# Design review: an antibody Fv against a Yersinia pestis oxidoreductase

The target was an SDR family NAD(P)-dependent oxidoreductase from Yersinia pestis, or possibly one domain of it.

Target sequence: MKKTILITGALSGIGNTATKLFSEMGYNVVFSGRRPEEGRVILDDLKRINKDVLYVNADMNSESDIKHLIEMTLERFGSLDVAVNCAGTVGETAEIQT

Starting Fv, with VH and VL each numbered sequentially: VH: EVQLQQSGAELARPGASVKLSCKASGYTKNIPNIQWVKQRPGQGLEWIGAISPRLGSVRYIQNFKGKATLTADKSSSTAYMQLSSLASEDSAVYYCARRQSSQSEEYRFYWGQGTSVTVSS VL: DIVMTQSPASLSMAIGEKVTIRCITSTDLFHPANWYQQKPGEPPKLLISEFGKLAPGVPSRFSSSGYGTDFVFTIENMLSEDVADYYCLQGLGKPETFGGGTKLEIK

The predicted pose of the binder on its target:
């Protein structure tokens, strides 16, 4: 069963790089950011190599956006195994039991 | 497979409240995410809100904030919707529904049979 | 809330014709829309999920397409059993919203 990763702050920098890497590794990938046009471009590019991707426009300063992001991840993929927080300057990684 | 059993028809007076139930069967311990939908006679579908018991979150469409209150009881695998301050426009059929995700392929979505609410003056 | 503008509101088609129903969204969904069928006295039935898959038991003459804010639902070769109301739904937003519906009838 494929593992599911959630990557926040995924539109540039380390977050974007992680999004591409985990897509190439065959993960289910949910990625988020605040710029819908950039999210669209990255989503379209990722779908050429990984059909199991989901972009969610979300503000990491919003508790309701964070809950929504987790809900969409679980509804789409049934699990959330890894979360990488790249909103800001440094990413943060944790394993999550579903 | 999962079945959603909704409570029976409600007849209420204006200004009253009713509490509708939606019991999910076929689960071990995890009640699924439940959404609620309204349909007035001869009208289209209106999404009301959803509850995610695992995440402790509830979402409402703007028109139903203050009108509907969604809760769940994990021990009985039952979701509830309370409708308050009932008026004639609240007379409708109310459906509960869930989604089942699948990583492999086909999705199955389960709808309750609907509960009719009639508000009479 | 995301507005789903569904058209047409009603449609009369002959048996064997192609049915086309459209939904325009107020913002990019980043995924396909859901499509539901509802016959009188019944709960809605999912036809096509927000991830683009036909629900179990749904014939392949039903399909959908779309990109960004523009979504299309198609029935190839309409049958009498396809007479129903049809709804689009954006199912991953905050909150979810339905289109206004399309009543499909036989000409």
């Amino acid at each position: 069963m494929k593992k599911t990763i959630l990557i926040t702050g995924a539109l540039s920098g380390i977050g974007n790089t992680a999004t591409k890497l985990f897509s190439e590794m065959g993960y289910n990938v949910v990625f988020s950011g605040r710029r819908p046009e950039e999210g669209r471009v990255i989503l379209d590019d990722l779908k050429r190599i990984n059909k199991d991707v989901l972009y969610v426009n979300a503000d990491m300063n919003s508790e309701s956006d964070i809950k929504h992001l987790i809900e969409m991840t679980l509804e789409r993929f049934g699990s959330l195994d890894v979360a990488v927080n790249c909103a800001g300057t440094v990413g943060e990684t944790a394993e999550i039991q579903t | 497979e999962v079945q959603l059993q909704q409570s029976g028809a409600e007849l209420a007076r204006p200004g009253a409240s009713v509490k509708l139930s939606c019991k999910a069967s076929g689960y071990t311990k995890n009640i699924p995410n439940i959404q609620w939908v309204k349909q007035r006679p001869g009208q289209g579908l209106e999404w009301i809100g959803a509850i995610s018991p695992r995440l402790g979150s509830v979402r409402y469409i703007q028109n139903f904030k203050g009108k509907a209150t969604l809760t769940a009881d994990k021990s009985s695998s039952t979701a509830y919707m309370q409708l308050s301050s009932l008026a004639s426009e609240d007379s409708a059929v109310y459906y509960c529904a869930r989604r089942q995700s699948s990583q492999s392929e086909e999705y199955r979505f389960y709808w309750g049979q609907g509960t009719s609410v009639t508000v009479s003056s | 809330d995301i507005v789903m503008t569904q058209s047409p509101a009603s449609l009369s088609m002959a048996i064997g014709e192609k049915v086309t129903i459209r939904c325009i969204t107020s913002t990019d969904l980043f995924h396909p829309a859901n499509w539901y069928q509802q016959k009188p006295g019944e709960p809605p039935k999912l036809l096509i999920s927000e991830f683009g898959k036909l629900a179990p038991g749904v014939p392949s003459r039903f399909s959908s397409s779309g990109y960004g804010t523009d979504f299309v639902f198609t029935i190839e070769n309409m049958l009498s059993e396809d007479v129903a109301d049809y709804y689009c739904l954006q199912g991953l937003g905050k909150p979810e919203t339905f289109g206004g519906g399309t009543k499909l009838e036989i000409k």

All structures and binding outcomes here were predicted by computer, and none was measured.

## CDR-L1 and CDR-H2

Step 1 made VL H31Y in CDR-L1, where the histidine only grazed the target's strand residue L54. Scoring the substitution suggested poorer binding, so the starting design remained the running best. The tyrosine did rest against L54, and the contacts did not explain why it fared worse.

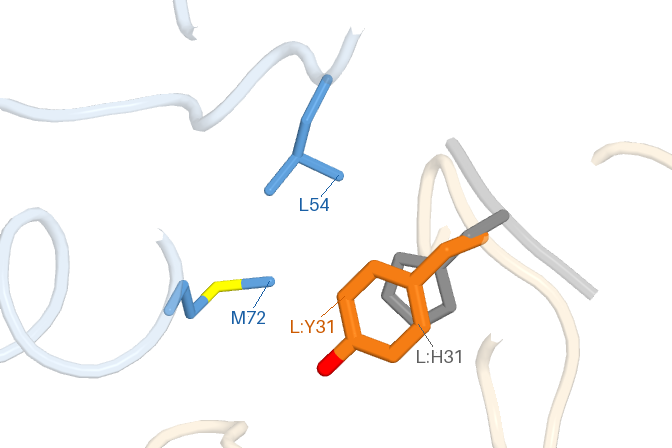
VL H31Y is shown near target L54 and M72, with the old side chain gray, the new one orange and the target's residues blue. Dashes in these pictures mark polar contacts in a single prediction; the text goes by what most predictions agree on, which may be fewer bonds.

Step 2 tried VH R54W in CDR-H2. The arginine lay against the target's last residue, T98, and hydrogen-bonded to its backbone. Predicted affinity held steady, and the substitution was not kept. The tryptophan found no lasting contact, while VH S52 gained a hydrogen bond to target E71. Chain ends are often mobile, so the hold on T98 may have been worth little.

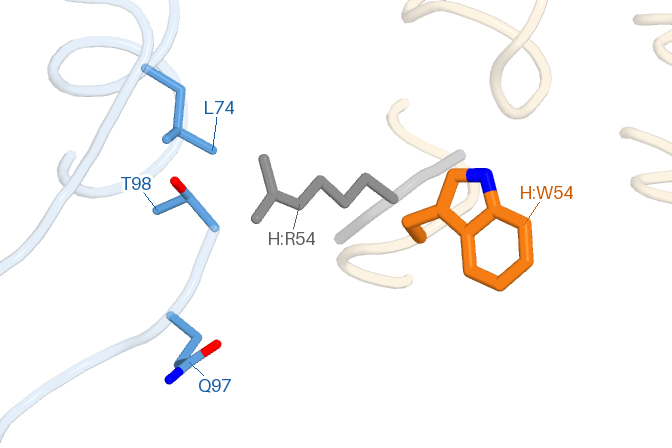
VH R54W is shown with target L74, Q97 and T98.

Step 3, VH S52A, removed the hydroxyl from a CDR-H2 serine that sat against target E71. What this did, in the model, was leave binding about as it was, and the serine stayed. Alanine lost touch with the target, which suggested that the original contact was dispensable in the starting design.

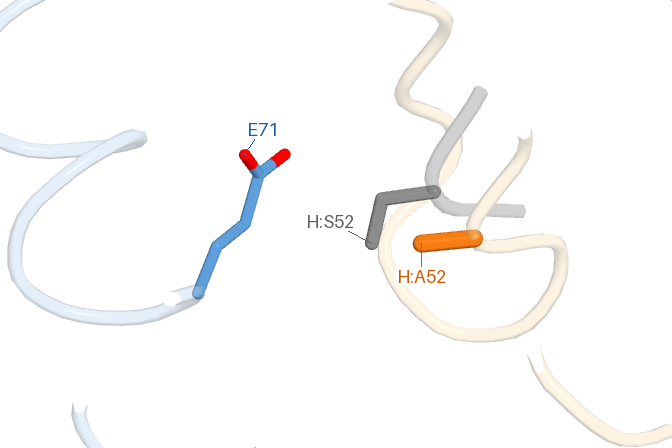
VH S52A is shown beside target E71.

Step 4 introduced VL D28W in CDR-L1, replacing an aspartate that formed a salt bridge with target R40. The scoring pointed to far poorer binding, and the variant was dropped. The model could no longer place the binder reliably, so there were no new contacts to interpret. Losing the negative charge and adding a bulky ring could both have contributed.

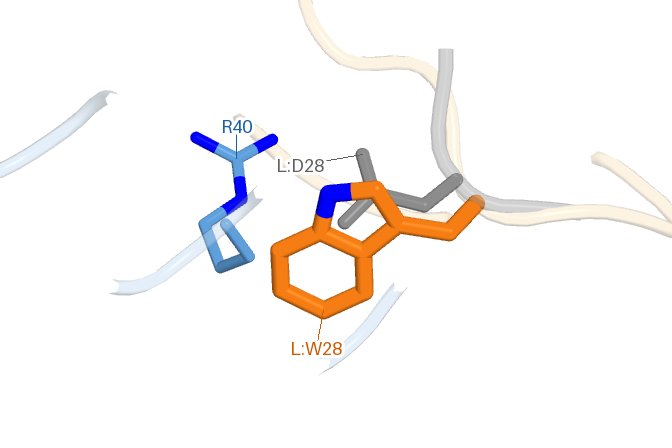
VL D28W is shown near target R40, with the variant laid onto the earlier design's pose.

## The helix face around target H68

Step 5 made VL G93S in CDR-L3, at a glycine that just brushed target H68. Modelled affinity stayed about level, and the starting design was retained. The serine came no more firmly into contact with H68. Nearby, VL K94 lost its salt bridge to target D65, while VL H31 settled against target L43 and L54. These shifts may have offset one another.

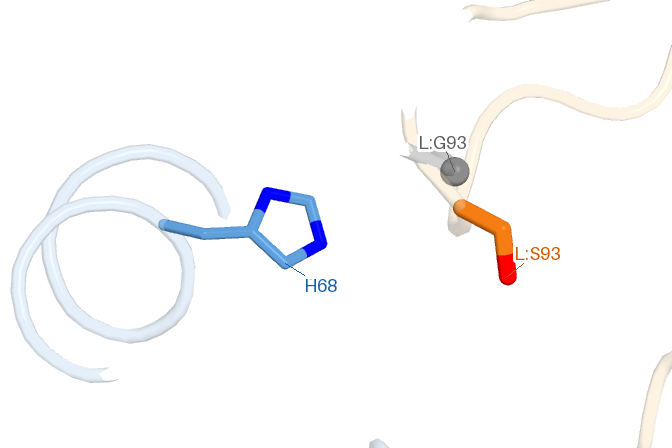
VL G93S is shown beside target H68.

Step 6 tested VH S57Y in CDR-H2, where the serine touched target K67 and hydrogen-bonded to E71. Its predicted effect was to boost binding, and it became the running best. The tyrosine spread across the target's S64, K67, H68 and E71, along one face of a helix. Around it, VH S52 gained a hydrogen bond and VH R99 a salt bridge to target E71, and the VH G56 backbone bonded to target K67. A flat ring can lie against histidine and the carbon stems of lysine and glutamate, so it probably covered surface that serine could not reach and helped seat the loop.

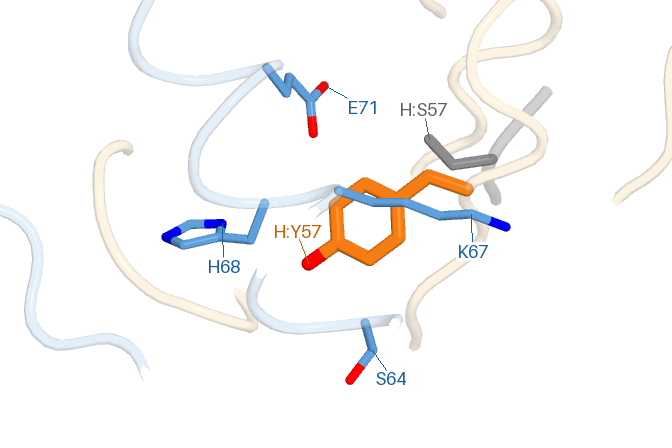
VH S57Y is shown with target S64, K67, H68 and E71.

## CDR-H3 and the helix end around target E75

Step 7 put VH Q103V into the new running best. This CDR-H3 glutamine leaned on the target's F77 and G78 and hydrogen-bonded to the F77 backbone. Scoring indicated essentially unchanged binding, and the glutamine stayed. The shorter valine hardly reached either residue and had no side-chain group for the hydrogen bond, so these contacts at the end of the helix seemed to count for little.

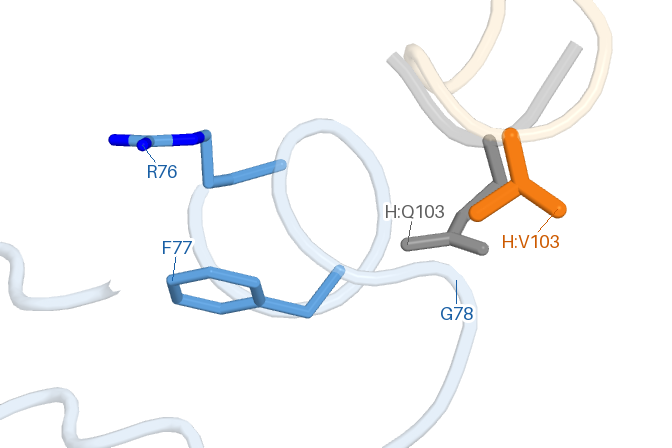
VH Q103V is shown with target R76, F77 and G78.

Step 8, VH R99G, removed a CDR-H3 arginine that formed salt bridges with target E71 and E75. Predicted affinity fell, and the substitution was discarded. Glycine kept only a faint contact with E75, and the backbone hydrogen bond from VL L92 to target H68 also disappeared. The two glutamates lie one helical turn apart, and a long, positive side chain that spans them was probably a real anchor. Glycine may also have loosened the loop.

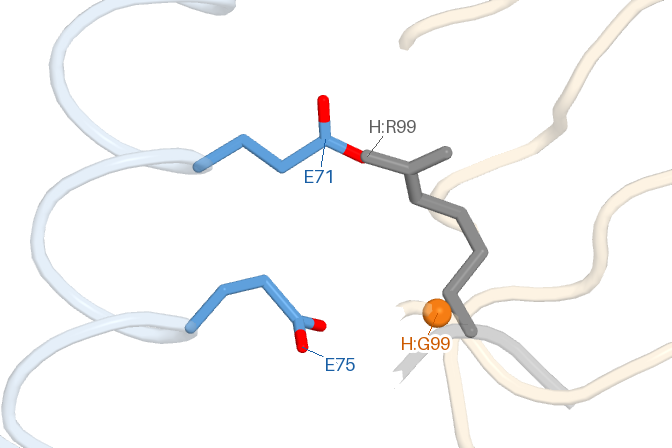
VH R99G is shown with target E71 and E75.

Step 9 made VH Q100T at the next position, which was only marginally in contact with target E75. In the prediction this left binding much the same, and it was not carried forward. Threonine was just as remote from the target. VH S101 moved against target E75 and VH S102 lost a hydrogen bond to its backbone, consistent with a small rearrangement at little cost.

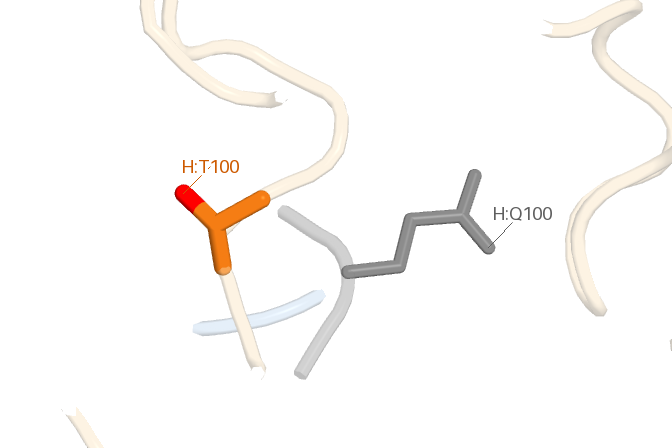
VH Q100T is shown with no target residue close enough to be drawn.

## Contacts of CDR-L1 and the VH loops

Step 10 tried VL D28I, again replacing the salt-bridge partner of target R40. The scores suggested weaker binding, and the aspartate was retained. Isoleucine scarcely met R40. The VL L29 backbone picked up a hydrogen bond to that arginine, but VH R99 lost its salt bridge to target E71. Both uncharged replacements at VL position 28 had fared worse than aspartate, which argued that the charge pair mattered, with tryptophan's bulk perhaps adding to its larger penalty.

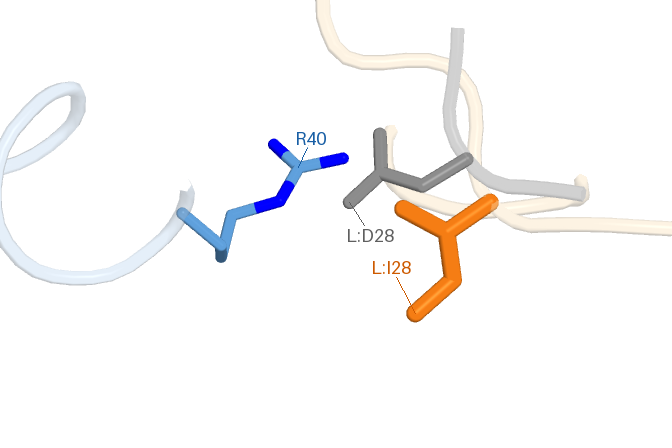
VL D28I is shown beside target R40.

Step 11, VH Y57W, enlarged the ring that covered target S64, K67, H68 and E71. Computed affinity dropped sharply, and the running best kept its tyrosine. Tryptophan reached only E71, while VH L55 came away from target I70 and E71 and VH S52 lost its hydrogen bond to E71. The larger ring probably could not lie in the same place and displaced CDR-H2 from the helix.

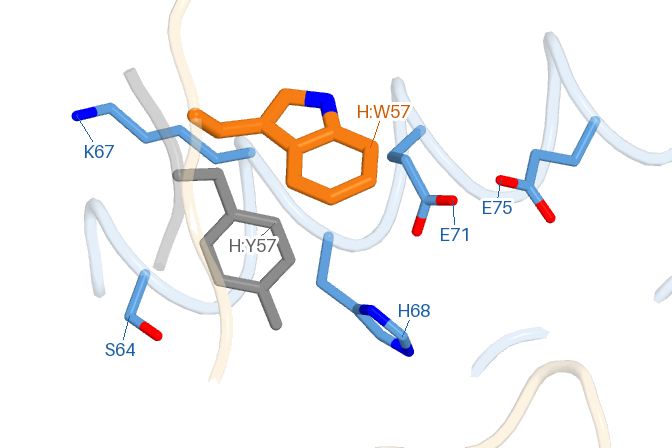
VH Y57W is shown with target S64, K67, H68, E71 and E75.

Step 12 made VL H31V, at a histidine that in the running best rested on target L54. The substitution left predicted binding roughly where it was and was not kept. Valine made only glancing contact with L54. Taken with step 1, this suggested that the position gained little from touching L54 and tolerated a smaller side chain more readily than a larger one.

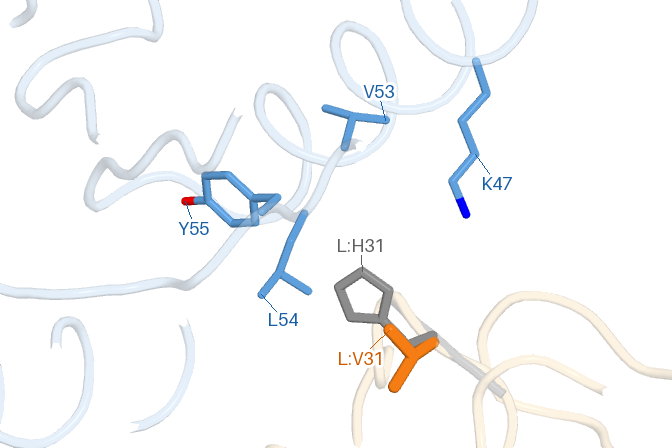
VL H31V is shown with target K47, V53, L54 and Y55.

Step 13 tested VH S102T in CDR-H3. The serine hydrogen-bonded to the backbone of target E75 and R76, partly through its own backbone, and lay against R76. Scoring suggested no real change in binding, so the serine stayed. Threonine held no persistent contact with the target. As with VH Q103V, the tip of CDR-H3 appeared able to give up hydrogen bonds cheaply.

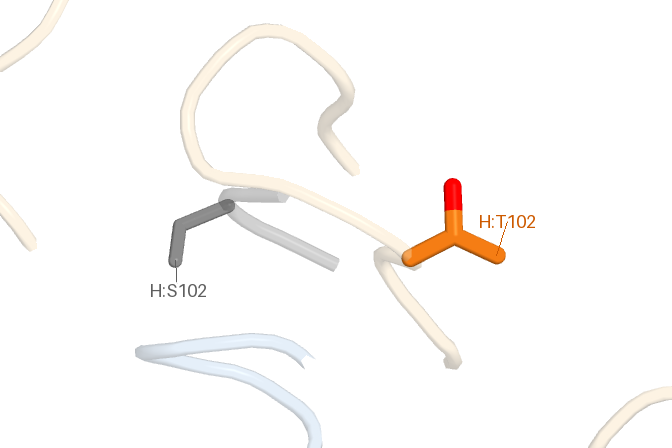
VH S102T is shown with the old binder laid onto the new pose and no target residue close enough to be drawn.

Step 14, VH Y57G, removed the side chain lying across target S64, K67, H68 and E71. Predicted affinity declined, and the variant was set aside. Glycine lost contact with the target, and two interactions that had arrived with tyrosine went too: VH G56 with target K67, and VH R99 with target E71. With serine, glycine and tryptophan all behind tyrosine, the site seemed to reward a ring of just the right size and shape.

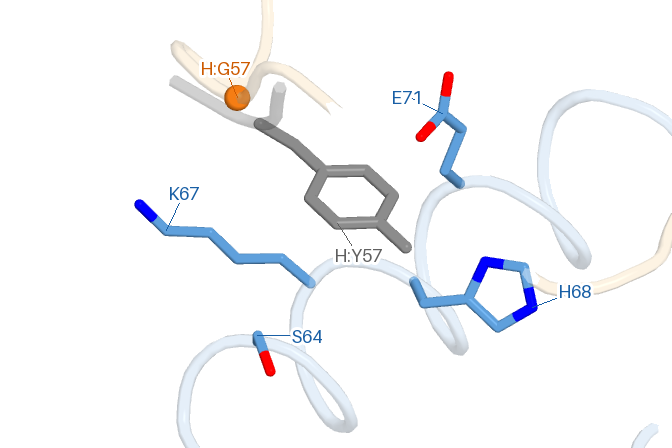
VH Y57G is shown with target S64, K67, H68 and E71.

## Hydrophobic contacts of VL

Step 15 made VL L92M in CDR-L3. The leucine sat against target M72, and its backbone hydrogen-bonded to target H68. What the substitution did was improve predicted binding, and it joined VH S57Y in the running best. Methionine preserved both interactions and also reached target L54, while VL K94 traded a hydrogen bond to the target's N57 backbone for one to S64. The longer, unbranched side chain probably fitted the hydrophobic patch between helix and strand more fully.

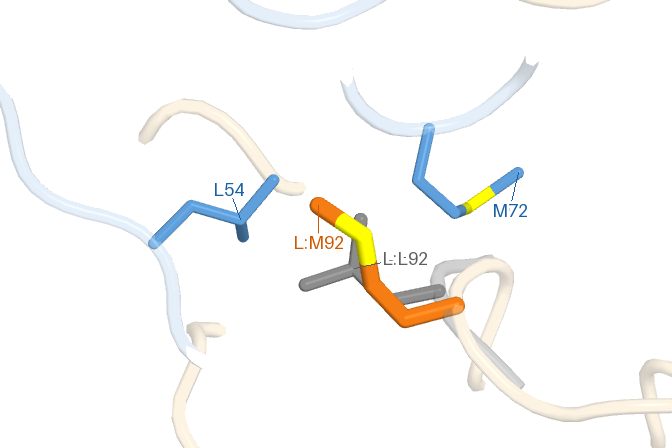
VL L92M is shown with target L54 and M72.

Step 16 tried VL F30L in CDR-L1, where the phenylalanine nestled among target P36, R40, L43 and Y55. Scoring suggested poorer binding, and the phenylalanine was retained. Leucine kept R40 and Y55 but lost P36 and L43, and a new hydrogen bond from VL H31 to the target's Y55 backbone did not make up the difference. The site probably needed the breadth of the aromatic ring.

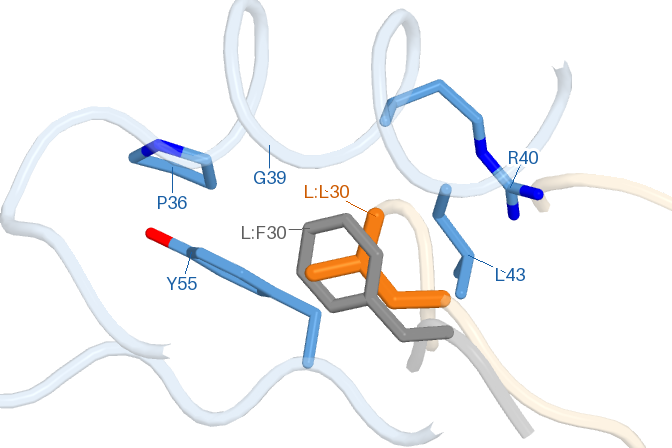
VL F30L is shown with target P36, G39, R40, L43 and Y55.

## The whole interface

The best design overall carried VH S57Y and VL L92M. Its interface was modelled with confidence, and it was predicted to bind far better than the starting design.

Final sequence: VH: EVQLQQSGAELARPGASVKLSCKASGYTKNIPNIQWVKQRPGQGLEWIGAISPRLGYVRYIQNFKGKATLTADKSSSTAYMQLSSLASEDSAVYYCARRQSSQSEEYRFYWGQGTSVTVSS VL: DIVMTQSPASLSMAIGEKVTIRCITSTDLFHPANWYQQKPGEPPKLLISEFGKLAPGVPSRFSSSGYGTDFVFTIENMLSEDVADYYCLQGMGKPETFGGGTKLEIK

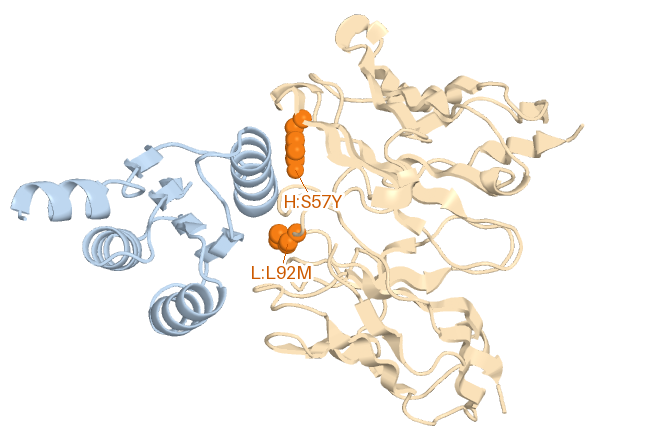
The final complex is shown with the target pale blue, the binder pale orange and the side chains that differ from the start as orange spheres.

Along the target helix from S64 to E75, the predictions favored tyrosine at VH 57 to cover S64, K67, H68 and E71, and arginine at VH 99 to pair with E71 and E75. Between target M72 and L54, they favored a long, flexible hydrophobic side chain, methionine, at VL 92. Around target R40, they favored a negative charge at VL 28 and an aromatic ring at VL 30 that also reached P36, L43 and Y55.

VH positions 52, 54, 100, 102 and 103 and VL 93 each accepted the one replacement tried, with no clear predicted gain or loss. Other contacts, including VH R59 with target E71, VL K94 with target D65 and VL Y67 with target D44, were never tested by substitution.

The predictions argued against removing the charge at VL 28 or VH 99, shrinking VH 57 or VL 30, and adding bulk with tryptophan at VH 57 or tyrosine at VL 31. Overall, they favored keeping those salt bridges and extending nonpolar contact only where the side chain fitted without disturbing its neighbors.